# Mutating a nanobody against a Streptomyces DUF1330 protein

The target was a DUF1330 domain-containing protein from Streptomyces.

Target sequence: MPAYIIARSHLKDSSEESKRGMQEYVEAYLRVVEDHPHTHLAQGVVAEVLEGEPREGAYFIQEFPSKEAALEFYHSPEYQKAVAIRQRHSVTEMILVDGAFEYQAD

Starting nanobody, numbered sequentially along its chain: QVQLVQSGGGLVQAGGSLRLSCAASVRDQNVVLMGWYRQAPGKQRELVADILNTGIDDYADSGKGRFTISRDNAKNTVYLQMNRLKPEDTAVYYCHATLIRITPKEAWGQGTQVTVSS

Predicted starting complex, target first:
């Protein structure tokens, strides 16, 4: 059964240090991804707020082969090093959601 | 099969402006990072500016305050607006992208010459 990491993230501030730190985080993340395959389903920037209060930040939807694969990635020592960089420079909410079913894209 | 198609560039007088464009021709891949590098004769290729798919931008010191990077995620296109150009901005400018669906990939544009005359 697939599982999904859904996250929202925004910079703590617009300083050069924070922007460079997030670039560093992305580079570290991309290196870790090679050992923990998952699919990026969204591009991050909110296209439109359809209901509710606007929220700061970009959204990420990542599909993993299983809940166990998602947890192995999140808790891996390599990813946790990247998390430290991300948490220094951004405010992030991150959740893991079980998939409802398996499907194949047409 | 990632193809980066660059446009813009050319010859301009010092103080002038140019806008560079680069479109990523992709299927089924998320373009995480797009940016611009430049290389002058006898120098190493250096970052000019890049921008994440989140809109977070970063600039090298050489163009800070004069250059603006932006992107259109729907078109997978990045732009570099270069104002108040100086002769030292003369270089070949390369578009760069980092893409992912499952495994990260990098792609480079062919380069475009920017020449700033005094």
């Amino acid at each position: 059964m697939p599982a999904y990491i859904i996250a929202r993230s925004h910079l703590k501030d617009s300083s050069e240090e924070s922007k460079r730190g997030m670039q560093e985080y992305v580079e570290a993340y991309l290196r870790v991804v090679e050992d923990h395959p998952h699919t990026h389903l969204a591009q991050g920037v909110v296209a439109e707020v359809l209901e509710g209060e606007p929220r700061e930040g970009a959204y990420f939807i990542q599909e993993f082969p299983s809940k166990e694969a998602a947890l192995e990635f999140y808790h891996s020592p390599e990813y946790q090093k990247a998390v430290a960089i991300r948490q220094r420079h951004s405010v992030t909410e991150m959740i893991l959601v079980d998939g409802a079913f398996e499907y194949q894209a047409d | 099969q990632v193809q980066l198609v660059q446009s813009g560039g050319g010859l301009v007088q010092a103080g002038g402006s140019l806008r560079l464009s680069c479109a990523a021709s992709v299927r089924d891949q998320n373009v995480v990072l797009m940016g611009w590098y430049r290389q002058a004769p006898g120098k190493q290729r250096e970052l000019v500016a890049d921008i994440l798919n989140t809109g977070i931008d970063d600039y090298a010191d050489s163009g800070k305050g004069r250059f603006t990077i932006s992107r259109d995620n729907a078109k997978n296109t990045v732009y570099l607006q270069m104002n108040r150009l100086k002769p030292e901005d003369t270089a070949v400018y390369y578009c760069h992208a980092t893409l992912i669906r499952i495994t990260p990939k990098e792609a480079w544009g062919q380069g475009t010459q920017v020449t700033v005359s005094s």

All structures and changes in binding described here were computed, and none has been tested by experiment.

## CDR1 and CDR3 along the target's His40 strand

The first mutant combined L33H and R101H. The binder's Leu33, in CDR1, only grazed target Gln23, while its Arg101, in CDR3, shared a backbone-to-backbone hydrogen bond with target His40. Computed binding stayed about level, and the starting nanobody remained the working design. His33 was as marginal a contact as the leucine, and His101 kept the hydrogen bond. A bond between main chains can survive a change of side chain, which may explain the tolerance.

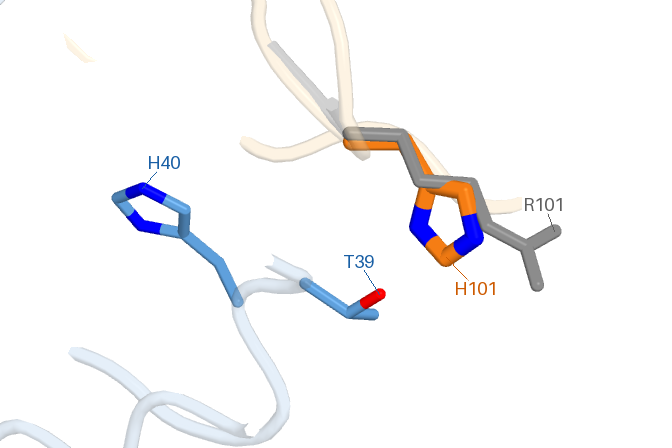
R101H beside target Thr39 and His40, with the old side chain in gray, the new one in orange and target residues in blue. Dashes in these pictures mark polar contacts in a single prediction; the text goes by what most predictions agree on, which may be fewer bonds.

R101T changed the same arginine, the backbone partner of target His40, on its own. This mutant was predicted to bind far worse and was dropped. It had no reliably modeled binding position, so no contacts could account for the loss. Since histidine had been tolerated, the missing charge seemed a less likely cause than threonine's branching close to the backbone, which may have altered the loop.

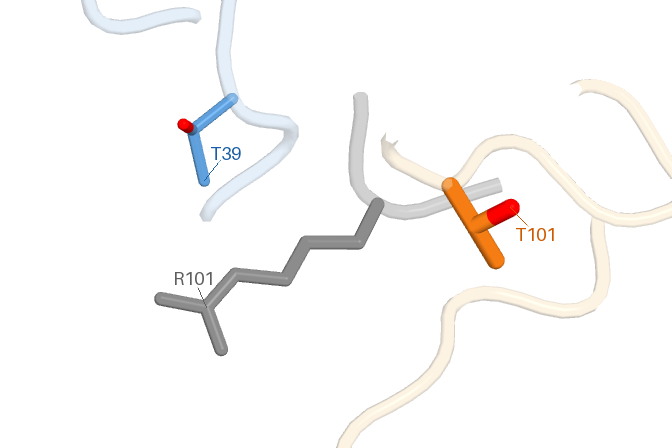
R101T near target Thr39, with the mutant superimposed on the earlier design's pose.

In CDR1, N30I replaced an asparagine that hydrogen-bonded to the backbone of target Ala42. Computed binding went up sharply, and the mutant became the working design. Ile30 lay against target His40, Ala42 and Gln43, suggesting that covering this strand with a nonpolar side chain was worth more than the hydrogen bond.

The effects reached other loops. The binder's Arg101 gained a further hydrogen bond from its backbone to target His40, and its Ile102 reached target His38 and Thr39. Meanwhile, binder Thr54 lost touch with target Phe60, and binder Ile100 with target Val33.

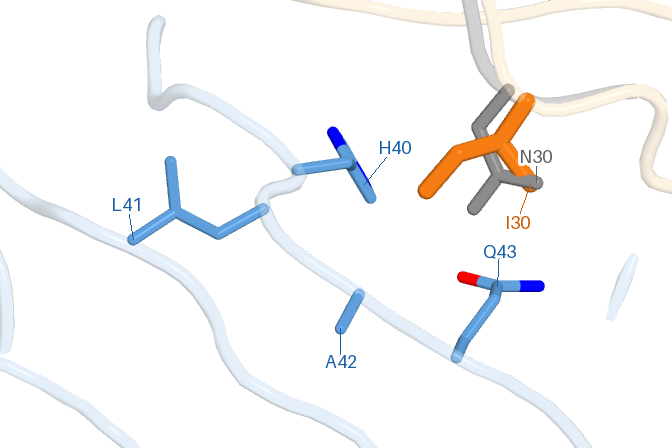
N30I with target His40, Leu41, Ala42 and Gln43.

D57L and I100P came together. The binder's Asp57, in CDR2, had formed a salt bridge with target Lys19, and its Ile100 had rested on target His40. The pair underperformed badly in silico and was discarded. No trustworthy complex emerged. Leucine cannot form a salt bridge, and proline could have distorted the backbone next to binder Arg101, so either mutation or both may have been responsible.

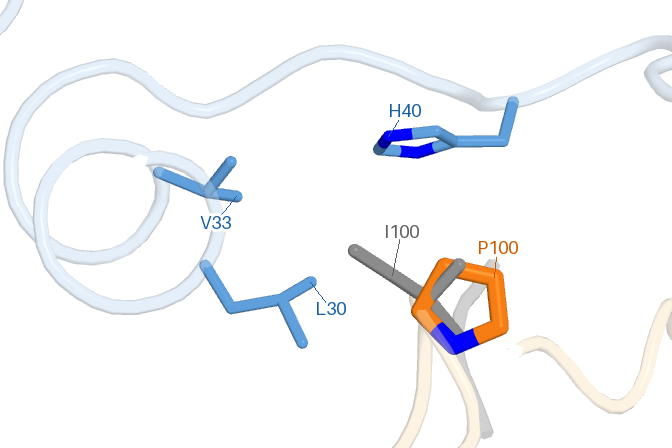
I100P overlaid on the earlier design's pose, with target Leu30, Val33 and His40.

Further along CDR3, P104E replaced a proline that sat against Leu30 in a target helix. Computed binding fell steeply, so the proline stayed. The mutant could not be placed on the target with confidence. Plausibly, glutamate both loosened a loop that proline had restrained and brought a charge to a nonpolar patch.

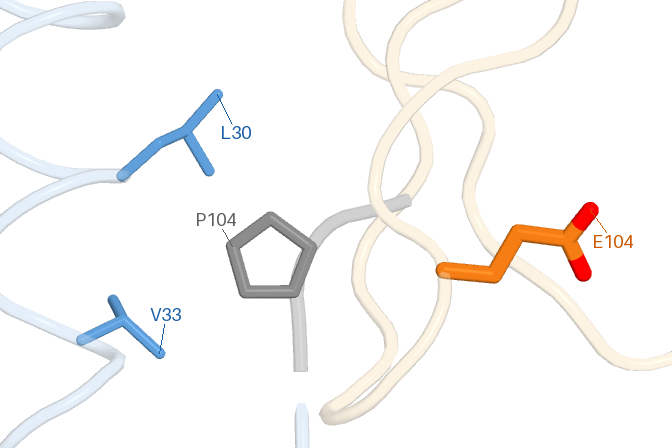
P104E placed on the earlier design's pose, next to target Leu30 and Val33.

## The target's helical face and Pro37 loop

D58A shortened a CDR2 aspartate that had paired with target Arg20 in the starting design but now lay against target Gln23. Predicted binding hardly moved, and the working design was unchanged. The new alanine only brushed Gln23, and binder Ile102 lost its contact with target His38. Neither that contact nor the aspartate's charge appeared to contribute much.

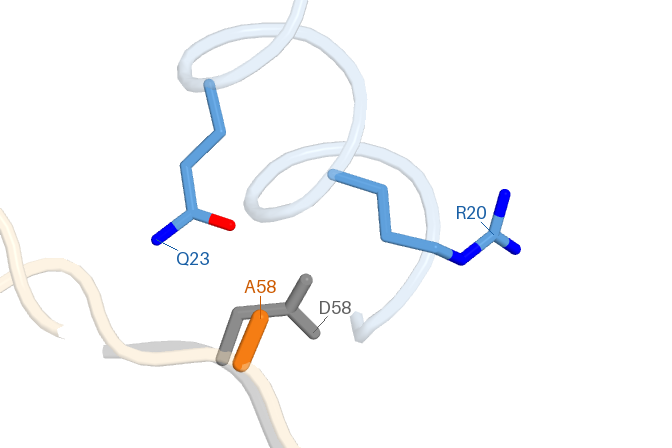
D58A with target Arg20 and Gln23.

The next mutant paired the reversion I30N with I102T. The binder's Ile30 had covered target His40, Ala42 and Gln43, and its Ile102 had touched target Pro37, His38 and Thr39. The combination was predicted to bind worse and was set aside.

Asn30 scarcely reached the strand, and Thr102 held only target Thr39. Binder Arg101 lost its extra hydrogen bond, while the contacts with target Phe60 and Val33 returned. Much of this looked like the undoing of N30I, so the threonine's own effect could not be separated.

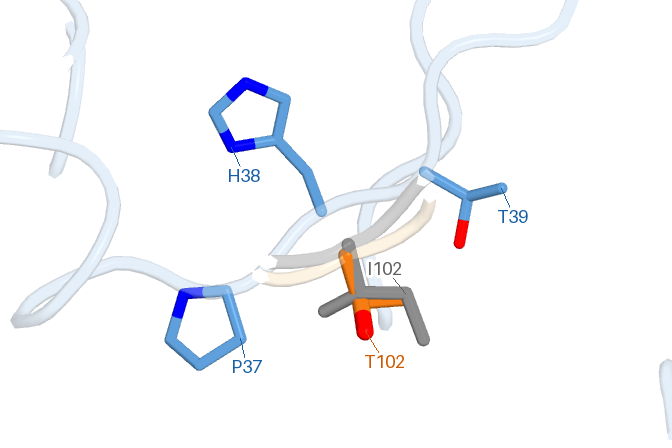
I102T with target Pro37, His38 and Thr39.

I56Y put an aromatic ring in place of a CDR2 isoleucine that nestled among target Leu11, Lys19 and Met22, with its backbone hydrogen-bonded to target Gln23. Computed binding went down, and Ile56 was retained. Of those interactions, tyrosine preserved only the one with Leu11. Its long, flat side chain probably matched this site less closely than the compact isoleucine did.

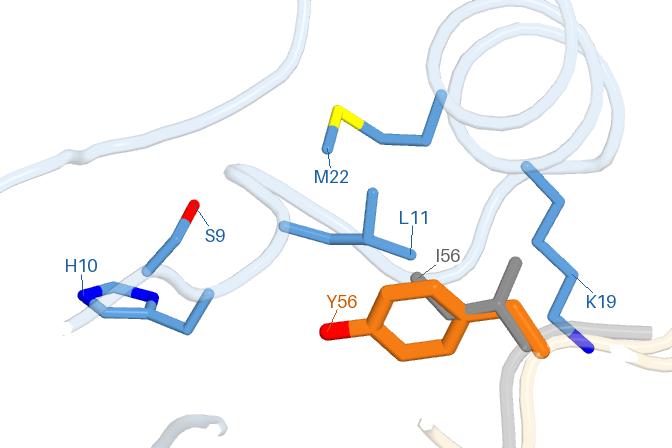
I56Y among target Ser9, His10, Leu11, Lys19 and Met22.

With I100W, the CDR3 isoleucine resting on target His40 became a tryptophan. The mutant underperformed by a wide margin in silico and was not kept. Trp100 actually touched more of the target, spanning Tyr29, Leu30, Val33, His38 and His40, and binder Thr54 regained target Phe60. However, binder Arg101 lost its extra hydrogen bond to His40, and binder Ile102 left His38. The bulky ring may have won its contacts by pushing the neighboring loop residues out of position.

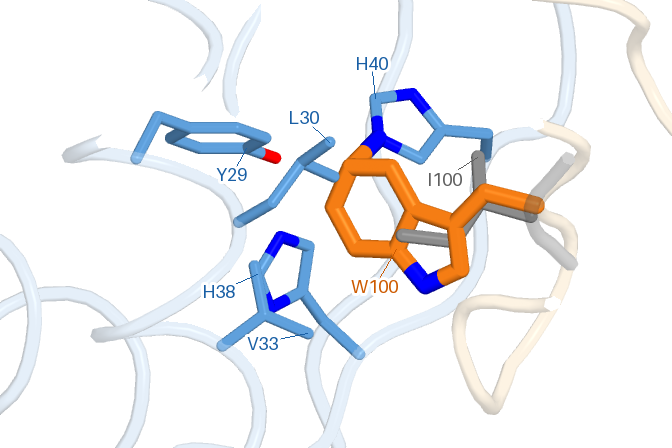
I100W with target Tyr29, Leu30, Val33, His38 and His40.

I102L exchanged the isoleucine lying across target Pro37, His38 and Thr39 for its isomer. This mutant was predicted to bind worse, leaving Ile102 in place. Leucine touched only Thr39, and renewed contacts with target Phe60 and Val33 elsewhere did not compensate. With size and hydrophobicity nearly unchanged, shape was the likely cause: isoleucine branches at the beta carbon, next to the backbone, and leucine one carbon further out.

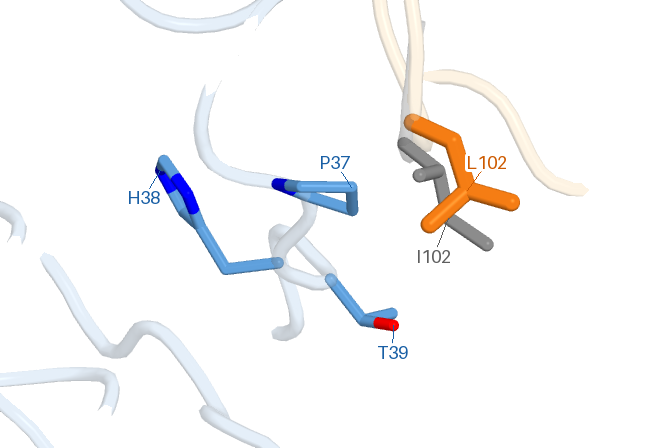
I102L beside target Pro37, His38 and Thr39.

Back in CDR2, D58L made the aspartate lying against target Gln23 nonpolar. There was little change in computed binding, and the mutation was not adopted. Leu58 spread over target Lys19, Arg20 and Gln23. Together with the alanine result, this suggested that nonpolar contact with these flexible, polar side chains had little value.

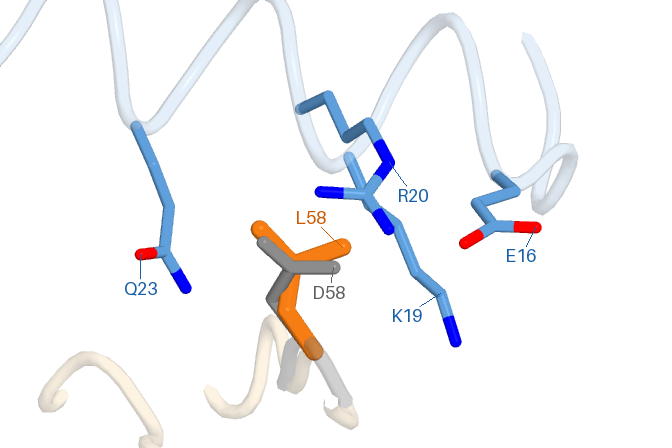
D58L with target Glu16, Lys19, Arg20 and Gln23.

One position earlier, D57S replaced the aspartate that formed a salt bridge with target Lys19. The mutant underperformed in silico, and Asp57 stayed. Serine made only glancing contact with target Lys19 and Gln23, although binder Thr54 again reached target Phe60. The lost charge pair was the simplest explanation, and it would account for Asp57 mattering more than the aspartate beside it.

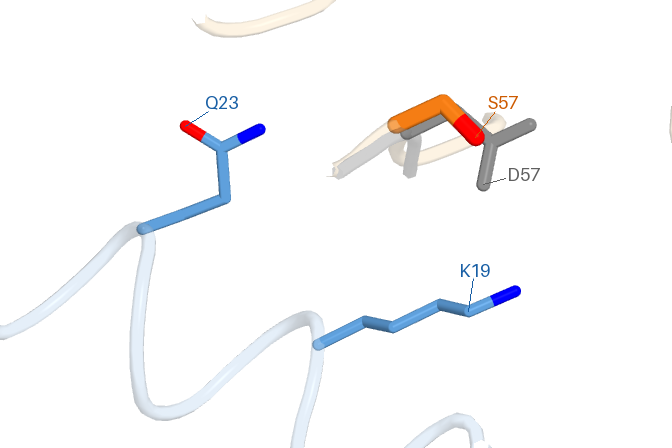
D57S with target Lys19 and Gln23.

## Contacts from target Pro37 to Gln43

I30F enlarged the CDR1 isoleucine that covered target His40, Ala42 and Gln43. The mutant was predicted to bind about as well as the working design, which kept Ile30. Phenylalanine covered the same residues and added target Leu41. Binder Ile100 regained target Val33, and the extra bond between binder Arg101 and His40 now ran from the arginine's side chain to the target's backbone. This stretch of strand seemed to accept either an aliphatic or an aromatic partner.

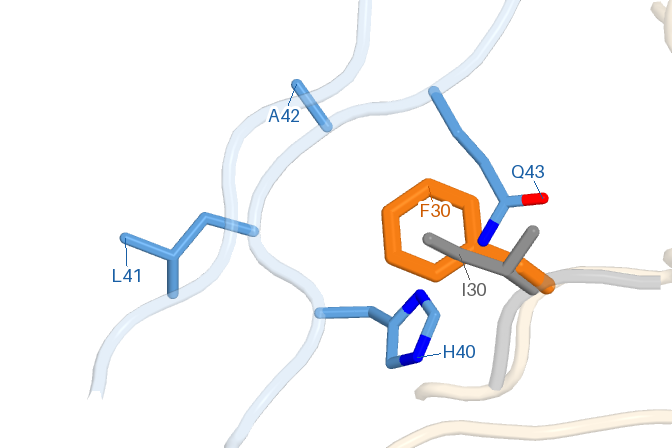
I30F along target His40, Leu41, Ala42 and Gln43.

I102V trimmed a carbon from the isoleucine touching target Pro37, His38 and Thr39. Computed binding held roughly steady, so the working design did not change. Valine preserved those contacts, and the ones with target Phe60 and Val33 reappeared elsewhere. Valine shares isoleucine's beta branch and, unlike threonine, is wholly nonpolar. That combination probably seated the side chain against Pro37.

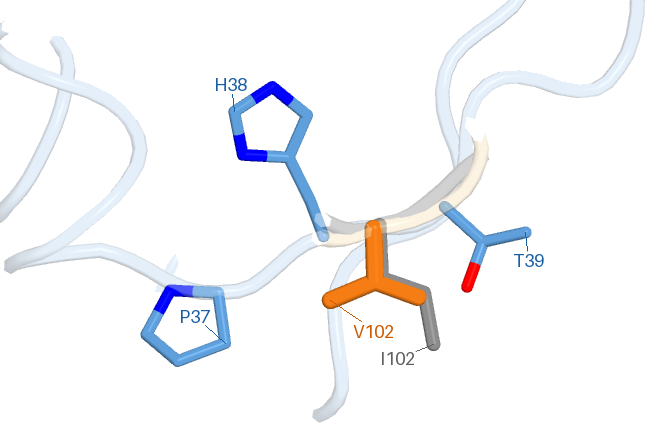
I102V with target Pro37, His38 and Thr39.

D57R and R101Q together altered the binder's salt bridge partner for target Lys19 and the arginine that leaned on target Thr39 while hydrogen-bonding to His40. A large drop in computed binding followed, and neither mutation was kept. The modeled pose was too uncertain to interpret. Arg57 would have set a positive charge near Lys19, where even neutral serine had been costly, but Gln101 may also have contributed.

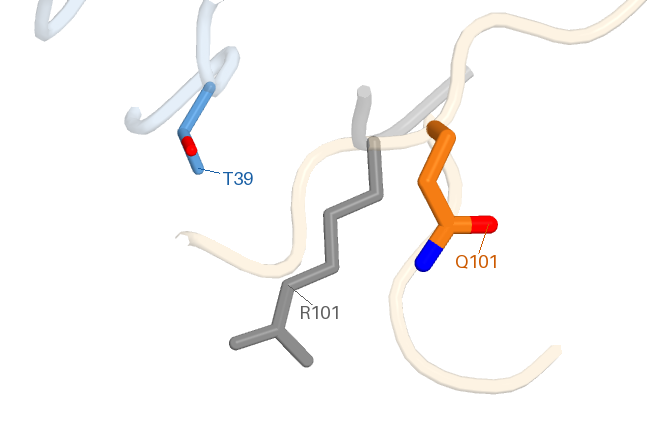
R101Q near target Thr39, shown on the earlier design's pose.

## The target's helical face and the edges of the interface

L33K was combined with D58N. The binder's Leu33 had only skimmed target Gln23, and its Asp58 had rested against that same residue. The mutant outperformed the working design in silico and replaced it, carrying N30I along.

Lys33 formed a salt bridge with target Glu27, while Asn58 stayed on Gln23. Binder Thr54 recovered target Phe60 and binder Pro104 reached target Glu34, whereas binder Ile102 gave up target His38 and Thr39 but kept Pro37. The new salt bridge was a plausible source of the gain, given how little earlier changes at binder position 58 had mattered. Neither mutation was tried alone, however, so the credit belonged to the pair.

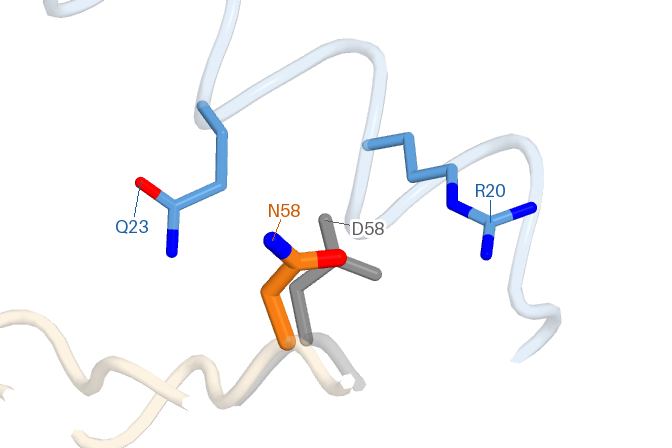
D58N with target Arg20 and Gln23.

On this background, I102H replaced the isoleucine that touched target Pro37. The mutant was predicted to bind much worse and was rejected. His102 lay against target Thr39 and hydrogen-bonded to it, and binder Ile100 regained target Val33. But the Pro37 contact vanished, as did the extra bond from binder Arg101 to target His40. As with leucine, contact with Thr39 apparently could not substitute for a close fit against Pro37.

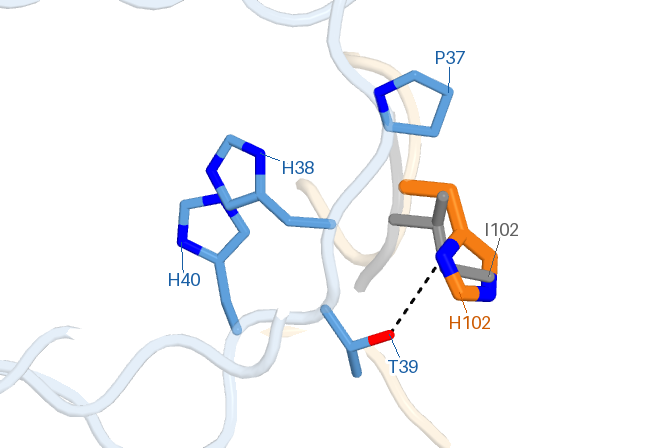
I102H with target Pro37, His38, Thr39 and His40.

Another mutant joined V32Y in CDR1 with I56T in CDR2. The binder's Val32 had made faint contact with target Val26 and Gln43, and its Ile56 had fitted against target Leu11, Lys19 and Met22. Computed binding went down a long way, and both mutations were discarded. Tyr32 made fuller contact with Val26 and Gln43, but Thr56 retained only Lys19. Losing the hydrophobic contacts with Leu11 and Met22 probably hurt, although a penalty from the tyrosine could not be excluded.

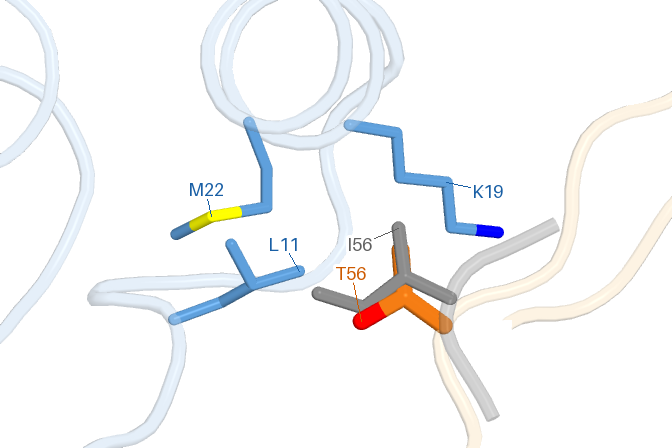
I56T with target Leu11, Lys19 and Met22.

Y59N replaced a CDR2 tyrosine that just reached target Arg20. The mutant performed about the same in silico, and Tyr59 was retained. Asn59 had no consistent contact with the target, and the salt bridge between binder framework residue Lys64 and target Glu16 disappeared. This edge of the interface therefore seemed to contribute little.

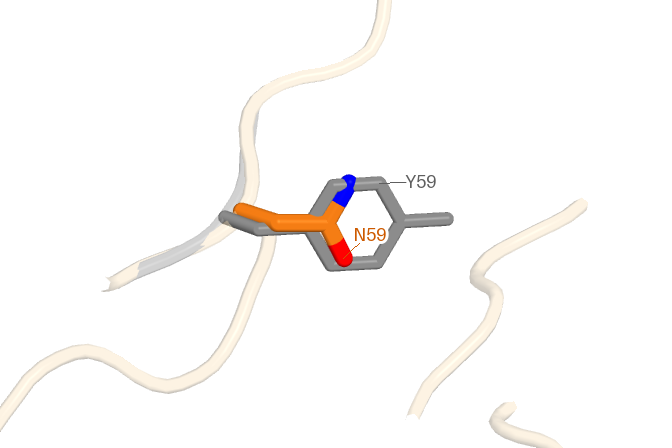
Y59N, with no target residue near enough to be drawn.

## The interface as a whole

The best design overall carried N30I, L33K and D58N. It was predicted to bind far better than the starting nanobody, and its interface was modeled with confidence.

Final sequence: QVQLVQSGGGLVQAGGSLRLSCAASVRDQIVVKMGWYRQAPGKQRELVADILNTGIDNYADSGKGRFTISRDNAKNTVYLQMNRLKPEDTAVYYCHATLIRITPKEAWGQGTQVTVSS

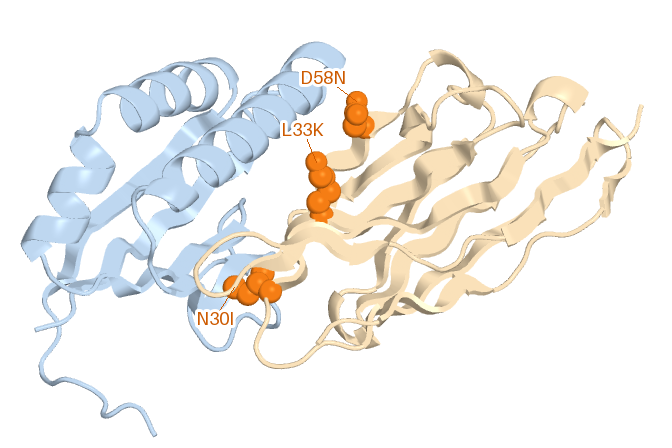
The final complex, with the target in pale blue, the binder in pale orange and the side chains that differ from the start as orange spheres.

Along the target's strand from His40 to Gln43, the predictions favored a sizable nonpolar side chain at binder position 30, either isoleucine or phenylalanine. They also favored a CDR3 that paired its backbone with target His40 through position 101, where arginine served and histidine appeared acceptable but threonine did not. Around that pairing, the preferred binder residues were Ile100 on target His40, isoleucine or valine at 102 on target Pro37, and Pro104 on target Leu30.

On the helical face, the predictions favored binder Ile56 against target Met22, Lys19 and the nearby Leu11, with the negative charge of binder Asp57 opposite Lys19. Binder Lys33, opposite target Glu27, was favored in combination with Asn58. Binder positions 58 and 59 tolerated the single mutations tried. The binder's Asp50, Leu52, Asn53 and Thr54 also contacted the target but were never varied, so their preferences remained unknown.

The predictions argued against removing the binder's charge at 57, placing bulky rings at 56 or 100, using leucine or histidine at 102, and putting glutamate at 104. Touching more of the target was not enough to raise computed binding. The favored designs combined closely fitting nonpolar side chains with complementary charges and left the CDR3 backbone paired with the target's strand.